Designing a minibinder against an archaeal transglutaminase domain

The target is a transglutaminase domain-containing protein from the DPANN group of archaea.

Target sequence: MEDKKLEEILPALNNLAKVLPECWGADTSSDPESWNMFNRCYGQCAVTALLVQDYCGGKIVNCTLEVPRWGEKGKSVSYYFNKIGNLEIDLTKHQFPEDTEVPKGVDKKKDFPTTRDYVLFYEPTAKRYELLKERVEKELAKL

Starting binder sequence, a 77-residue minibinder: QEEEEEEEEDEDAFFNFGSRAALLRLYRKHRKQVLELYALNSGDEAEVEKFKEAASTNKEKFFKLFKKMLRKYIRVR

Backbone model:
């Protein structure tokens, strides 16, 4: 099952992995002031999960991620990525220290029909997503 | 390099990306995409050539490298 699903999504996943580092910027990050060229995916998890869903399918999932040694005592963050069958697709984990453990993703729908709907309801995220999407579309056309 | 042998002991763990036959099939059918993804992970063309060489000369190393690369983008639950 996951072997066949990975084969089906591999072309789109490869293309996204190729273009996203050039499309991410401070203006697509949830924390522009901390974003930098050495951590291009910083603050990009929600907008990236939206794009991965657009191109690869599946659903958006969330976990509460404990990031060791972020800040004074470590930091708990809300973290988004994708689920397709039993595969979790995560193109932004490398923003965190190598020893960061990512718990299993689950729905975070609140009162919305889907996690996608919940994420897009927050206007600043929706605006960053549209900006990133435009850049990704332009870069993908060049392939 | 020496850490790869310790990672080989970790291959006895339960966490894998499908069977070796499935990974070989993926590589043979989608060689360009796999190599491009590997290049993105390694950032070095010389490492891509080592991966390609392993595919024909050292199957154990090939699968170890392939799974390690896939774990950067994918988790199996």
């Amino acid at each position: 099952m996951e072997d066949k699903k990975l084969e089906e999504i591999l072309p789109a996943l490869n293309n996204l992995a190729k273009v996203l580092p050039e499309c991410w910027g401070a203006d697509t990050s949830s924390d522009p002031e901390s974003w930098n060229m050495f951590n291009r995916c910083y603050g990009q998890c929600a907008v990236t999960a939206l794009l991965v869903q657009d191109y690869c399918g599946g659903k958006i999932v969330n976990c509460t991620l404990e990031v060791p040694r972020w800040g004074e005592k470590g930091k708990s963050v809300s973290y988004y990525f994708n689920k397709i069958g039993n595969l979790e697709i995560d193109l932004t984990k490398h923003q965190f220290p190598e020893d960061t453990e990512v718990p299993k993703g689950v729905d975070k729908k609140k009162d919305f029909p889907t996690t996608r709907d919940y994420v897009l309801f927050y206007e600043p995220t929706a605006k960053r997503y549209e900006l990133l999407k435009e850049r990704v579309e332009k870069e993908l056309a060049k392939l | 390099q020496e850490e790869e042998e310790e990672e080989e002991e970790d291959e006895d763990a339960f966490f894998n990306f499908g069977s070796r036959a499935a990974l070989l099939r993926l590589y043979r059918k989608h060689r360009k995409q796999v190599l491009e993804l590997y290049a993105l992970n390694s950032g070095d063309e010389a490492e891509v050539e080592k991966f390609k060489e392993a595919a024909s000369t050292n199957k154990e190393k090939f699968f170890k490298l392939f799974k390690k690369m896939l774990r950067k983008y994918i988790r199996v639950r």

The structures here are computed models, and whether each change helps or hurts binding is also a computed prediction that no measurement has confirmed.

A change is made to the binder: F17->I. F17 sits in the first helix, where it only grazes the target's D3. The outcome for binding is predicted to be no change, so F17 stays. In the model, I17 rests against D3 and L6 of the target, while binder residue I74 loses its contact with the target's L13. The small gain and the small loss may offset each other.

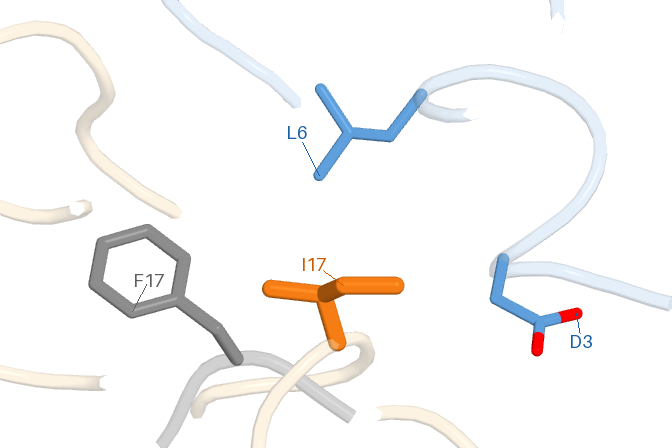
F17->I in close-up, with the old side chain gray, the new one orange, and target residues D3 and L6 blue. In every panel, a dashed line is a polar contact in that particular model; a bond that most other predictions lack is treated as absent in the text.

The next variant carries R77->M, near the binder's C-terminal end. R77 pairs backbone to backbone with the target's N86, forms a salt bridge with E88, and hydrogen-bonds to the backbone of V102. The R77->M variant's affinity for the target is predicted to decrease, by a large margin, and R77 is kept. The model places M77 too uncertainly for its contacts to be read. A likely reason is charge: methionine cannot form a salt bridge with the acidic E88.

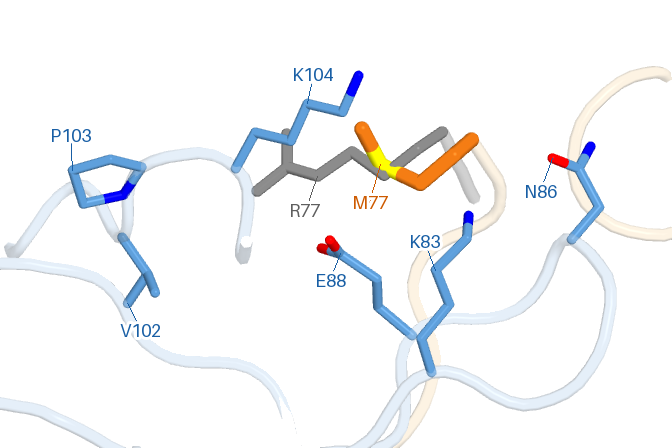
R77->M in close-up, with target residues K83, N86, E88, V102, P103 and K104.

Two mutations come together in the next variant, G18->F and Q33->S. G18 lies in a loop and has no steady contact with the target; Q33, in the third helix, lies against the target's L10 and N14. The interface of the G18->F, Q33->S variant is likely better than that of the best design so far, so both mutations are carried forward. F18 now covers the target's L6, S33 keeps N14 but gives up L10, and nearby F17 and H30 gain contacts with L87 and P11. A nonpolar ring against a leucine is a plausible source of the gain, but the two mutations are not separated here.

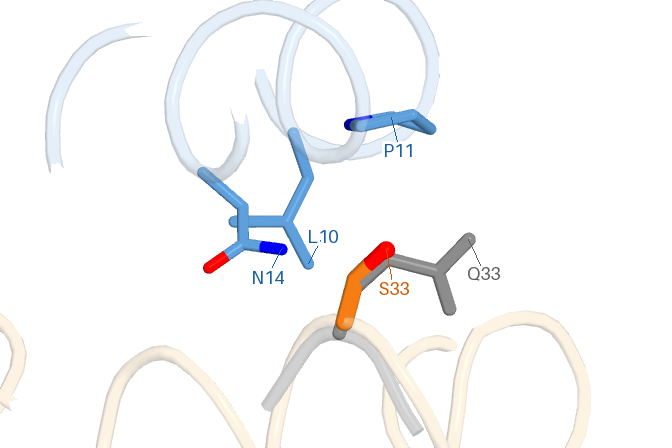
Q33->S in close-up, with target residues L10, P11 and N14.

Next come R25->N and R75->K. R25, in the second helix, forms a salt bridge with the target's D3. R75, in the binder's strand, pairs with the backbone of E88, forms salt bridges with E88 and D90, and also touches V102. Introducing R25->N and R75->K into the binder is predicted to decrease its affinity for the target, and the drop is large. Both arginines stay. N25 does little more than brush E7, and K75 keeps the backbone pairing but shows neither salt bridge. Losing charge pairing at both sites probably matters, though the share of each mutation is unknown.

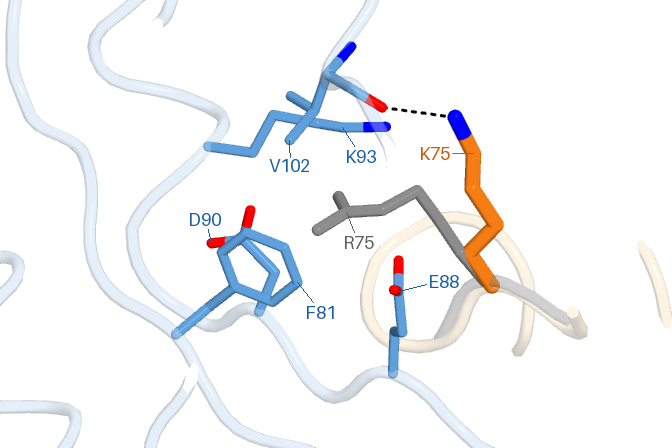
R75->K in close-up, with target residues F81, E88, D90, K93 and V102.

Here F18->Y and R77->W are examined. In the best design so far, F18 covers the target's L6, while R77 has its backbone pairing with N86, its salt bridge with E88, and hydrogen bonds to the backbone of V102 and P103. Binding to the target is predicted to be strongly diminished by the pair, and neither is kept. Y18 actually touches more of the target than F18 did, reaching E2, D3, L6 and L87. W77 still hydrogen-bonds to E88 and lies against K104, but the pairing with N86 and the salt bridge are gone. The loss of arginine's charge is the likelier cause, although Y18 is not tested alone.

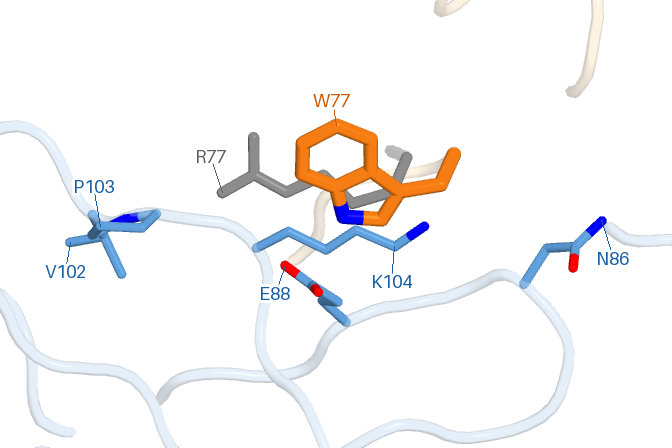
R77->W in close-up, with target residues N86, E88, V102, P103 and K104.

A change is made to the binder: L26->S together with E36->H. L26, in the second helix, lies against the target's L6, E7 and L10. E36, in the third helix, hydrogen-bonds to N14 and forms a salt bridge with K18. The outcome for binding is predicted to be a decline, and L26 and E36 remain. S26 only skims the three residues that leucine covered. H36 keeps its hydrogen bond to N14 and touches K18, but the salt bridge is lost. A small polar side chain among leucines, and a missing negative charge opposite a lysine, could each contribute.

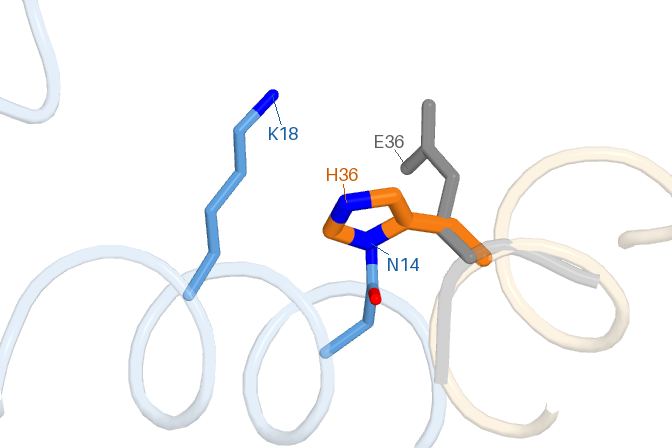
E36->H in close-up, with target residues N14 and K18.

The next variant has a single mutation, L37->M, in the third helix. L37 lies against the target's N14 and also hydrogen-bonds to it through its own backbone. The L37->M variant's affinity for the target is predicted to increase, and M37 is carried forward. The backbone hydrogen bond is no longer seen, but M37 keeps its contact with N14 and adds one with L10. Methionine's longer nonpolar side chain probably helps it reach that leucine.

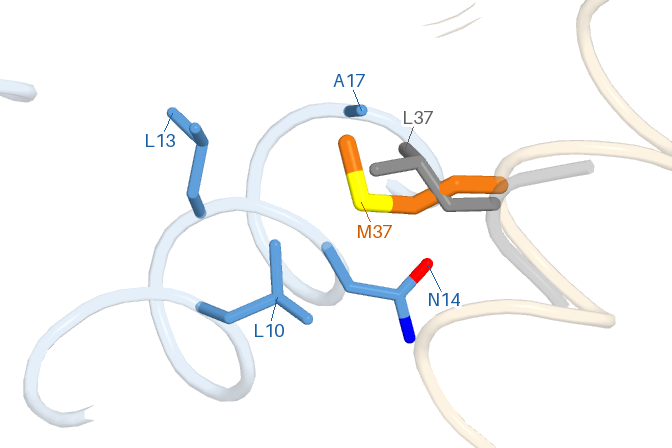
L37->M in close-up, with target residues L10, L13, N14 and A17.

M37->V and R75->I are tried together. M37 touches the target's L10 and N14, and R75 has its backbone pairing with E88 and salt bridges with E88 and D90. The interface of the M37->V, R75->I variant is likely far worse than that of the best design so far, and both residues stay as they were. V37 reaches only N14. I75 keeps the backbone pairing and finds F81, but a nonpolar side chain cannot answer the charges on E88 and D90, which may explain much of the loss.

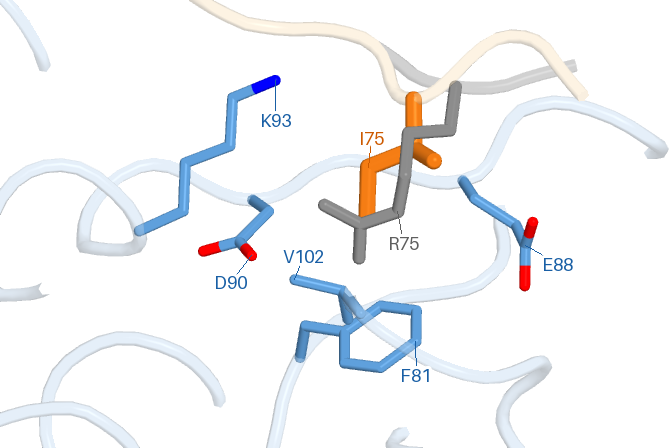
R75->I in close-up, with target residues F81, E88, D90, K93 and V102.

The same two positions are changed in another way, with M37->Q and R75->F. The old contacts are those just described: M37 on L10 and N14, R75 on E88, D90 and V102. Introducing M37->Q and R75->F into the binder is predicted to decrease its affinity for the target by a large margin, so neither is adopted. The model gives no trustworthy placement for Q37 or F75, so there are no new contacts to interpret. Phenylalanine does lack the charge that R75 offers the two acids.

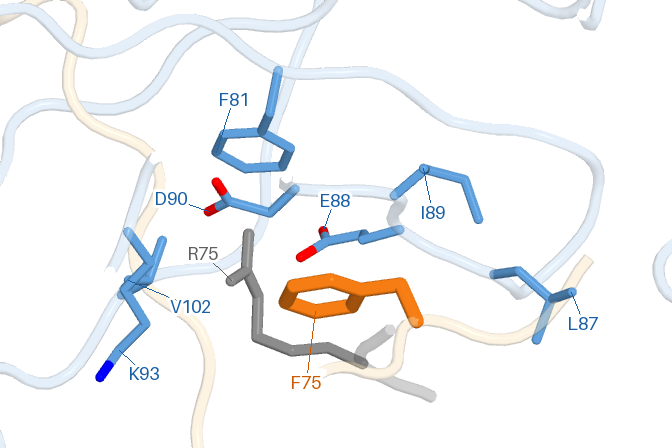
R75->F in close-up, the variant laid onto the earlier design's pose, with target residues F81, L87, E88, I89, D90, K93 and V102.

Here L26->Y and K72->A are examined. L26 covers the target's L6, E7 and L10; K72, in the fifth helix, only grazes D90. Binding to the target is predicted to be strongly diminished by the pair, and L26 and K72 are retained. Y26 still touches the same three residues, and A72 still grazes D90. Elsewhere, A22 loses D3 and R25 loses a salt bridge with E7. Tyrosine's bulk may disturb its neighbors in the helix, but the contacts do not settle the matter.

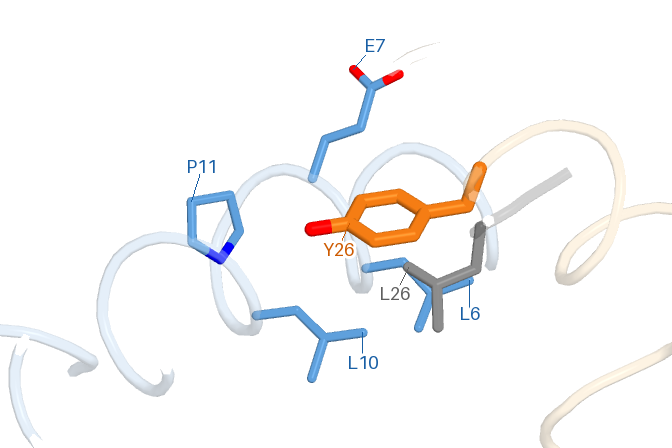
L26->Y in close-up, with target residues L6, E7, L10 and P11.

A change is made to the binder: R75->Q together with R77->H. R75 forms salt bridges with the target's E88 and D90, and R77 forms one with E88; each also pairs through its backbone, with E88 and N86 respectively. The outcome for binding is predicted to be a large decline, and both arginines are kept. Q75 holds the backbone pairing and hydrogen-bonds to D90, and H77 hydrogen-bonds to E88, but no salt bridge remains at either position. Hydrogen bonds alone seem a poor substitute for full charge here.

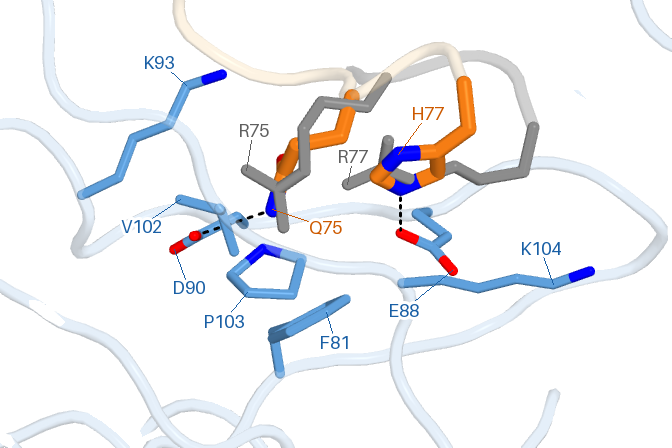
R75->Q and R77->H in close-up, with target residues F81, E88, D90, K93, V102, P103 and K104.

The next variant carries V76->I, between the two arginines. V76 only grazes the target's N86 and L87. The V76->I variant's affinity for the target is predicted to be maintained, and V76 stays. I76 grazes the same two residues, while F17 loses its contact with L87. The slightly larger side chain apparently finds nothing new to touch.

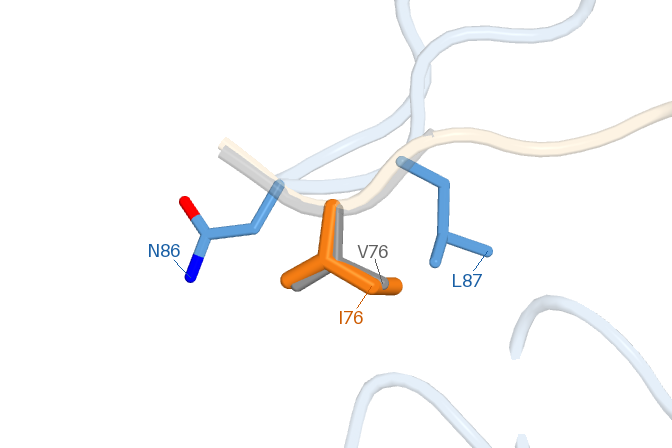
V76->I in close-up, with target residues N86 and L87.

A22->N and L40->A come next. A22, in the second helix, sits against the target's D3; L40, in the third helix, sits against A17 and K18. The interface of the A22->N, L40->A variant is likely worse than that of the best design so far, and neither mutation is kept. Neither N22 nor A40 holds a steady contact with the target, and H30 also loses contacts with E7 and P11. Alanine is probably too short to replace leucine's cover over A17 and K18, but the effects of the two mutations are not separated.

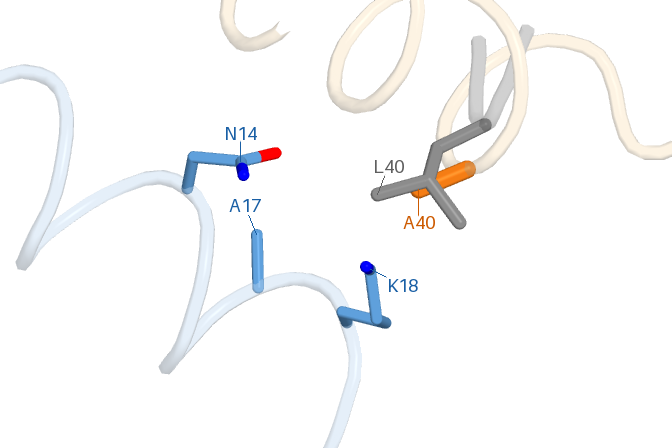
L40->A in close-up, with target residues N14, A17 and K18.

The next pair is Y73->G and R75->Y. Y73, at the end of the fifth helix, pairs with the backbone of the target's D90 and lies against L91, beside R75 with its salt bridges to E88 and D90. Introducing Y73->G and R75->Y into the binder is predicted to decrease its affinity for the target by a large margin, and both original residues remain. Neither new residue is placed reliably. Glycine has no side chain to cover L91, and tyrosine lacks arginine's charge, so either could be costly.

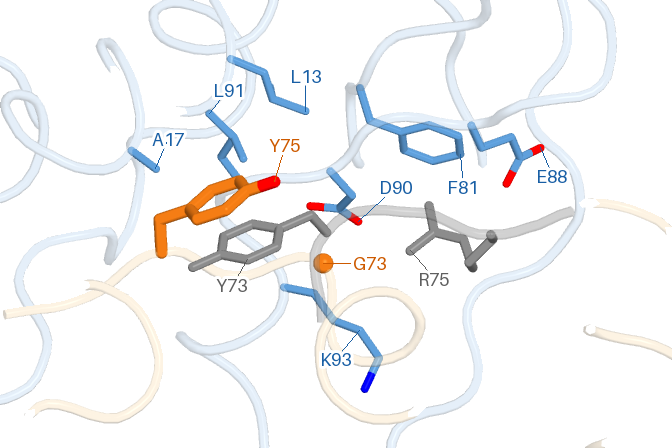
R75->Y and Y73->G in close-up, the variant laid onto the earlier design's pose, with target residues L13, A17, F81, E88, D90, L91 and K93.

Here Y73->H is examined by itself. Y73 has its backbone pairing with D90 and its contact with L91. Binding to the target is predicted to be diminished by it, and Y73 is kept. H73 preserves both of those contacts, while K29 loses E7 and E36 loses some of its contact with K18. The contacts at position 73 therefore do not explain the decline, though histidine is smaller and more polar than tyrosine.

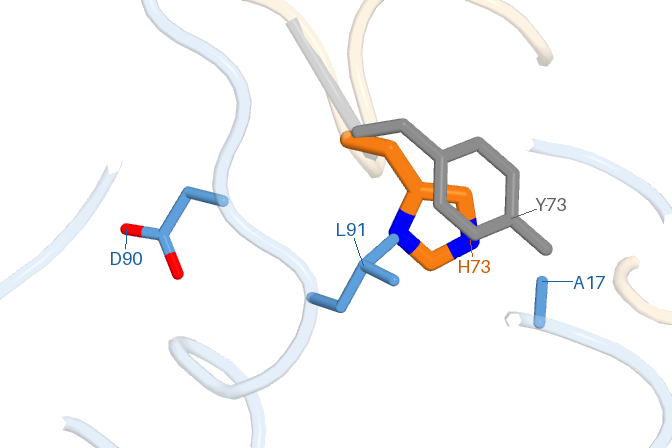
Y73->H in close-up, with target residues A17, D90 and L91.

A change is made to the binder: L26->I together with K72->H. L26 lies against the target's L6, E7 and L10, and K72 only grazes D90. The outcome for binding is predicted to be an improvement, and both mutations are carried forward. I26 is left touching only E7, H72 grazes D90 and K93, and S33 loses L10. The listed contacts shrink rather than grow, so they do not explain the gain, and neither mutation can be credited alone.

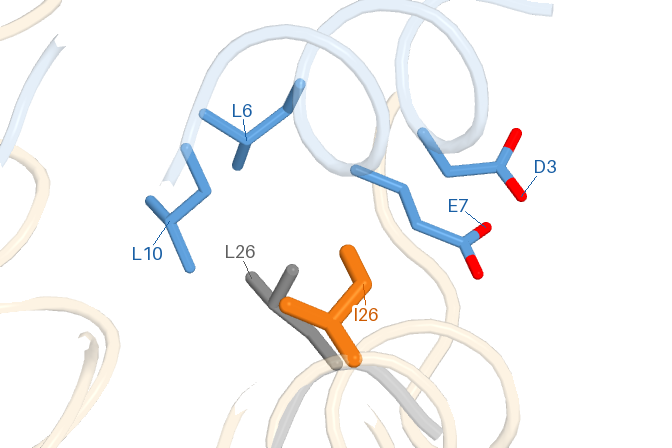
L26->I in close-up, with target residues D3, L6, E7 and L10.

The next variant combines A22->G and L70->R. A22 sits against the target's D3, and L70, in the fifth helix, against L6. The A22->G, L70->R variant's affinity for the target is predicted to decrease sharply, and A22 and L70 stay. The model places neither new residue with confidence. Putting a charged arginine where a leucine met another leucine is a plausible cause, but glycine may also loosen the helix.

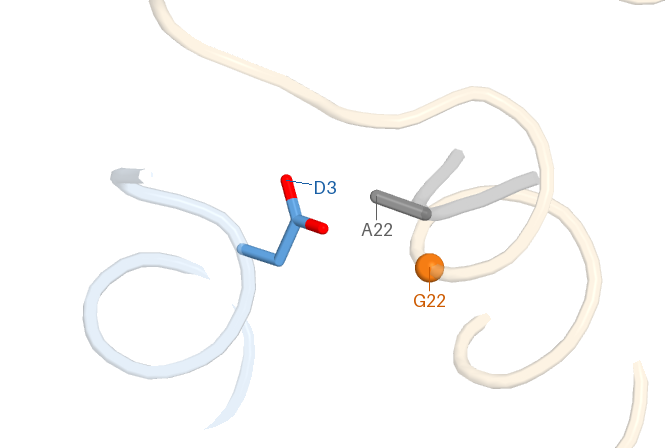
A22->G in close-up, with target residue D3.

The overall best design is therefore the one carrying G18->F, Q33->S, L37->M, L26->I and K72->H, and it is predicted to bind far better than the starting binder.

Final binder sequence: QEEEEEEEEDEDAFFNFFSRAALLRIYRKHRKSVLEMYALNSGDEAEVEKFKEAASTNKEKFFKLFKKMLRHYIRVR

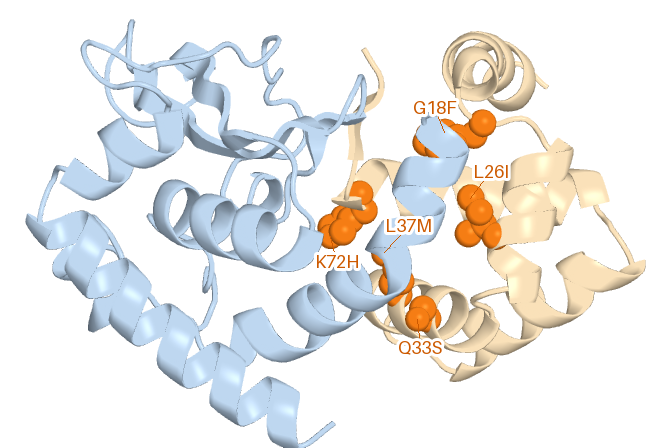
The whole final complex, with the target pale blue, the binder pale orange, and the side chains that differ from the start shown as orange spheres.

What does this target want from a binder? The predictions favor, above all, arginine at positions 75 and 77, facing the target's acidic E88 and D90. At 77, methionine alone is predicted to be very costly, and tryptophan and histidine fare badly in pairs. At 75, lysine, isoleucine, phenylalanine, glutamine and tyrosine all accompany large predicted losses, though always beside a second mutation. Even lysine, which keeps the charge, is no safe substitute on this evidence.

The second need is nonpolar cover over the target's first helices, around L6, L10, L13 and A17. Methionine at 37 has the clearest support, since it was tested alone. Phenylalanine at 18, isoleucine at 26, and leucine at 40 and 70 fit the same picture, but each rests on paired mutations. At 26, serine and tyrosine both accompany losses, so a mid-sized nonpolar side chain looks safest. Position 73 favors tyrosine over histidine, while 17 and 76 tolerate a swap to isoleucine.

The third need is matching charge at the edges: R25 toward the target's D3 and E7, and E36 toward K18. The predictions advise against removing these charges, placing a charge at 70, or trimming side chains at 22 and 40, with the caution that none of these was tested in isolation.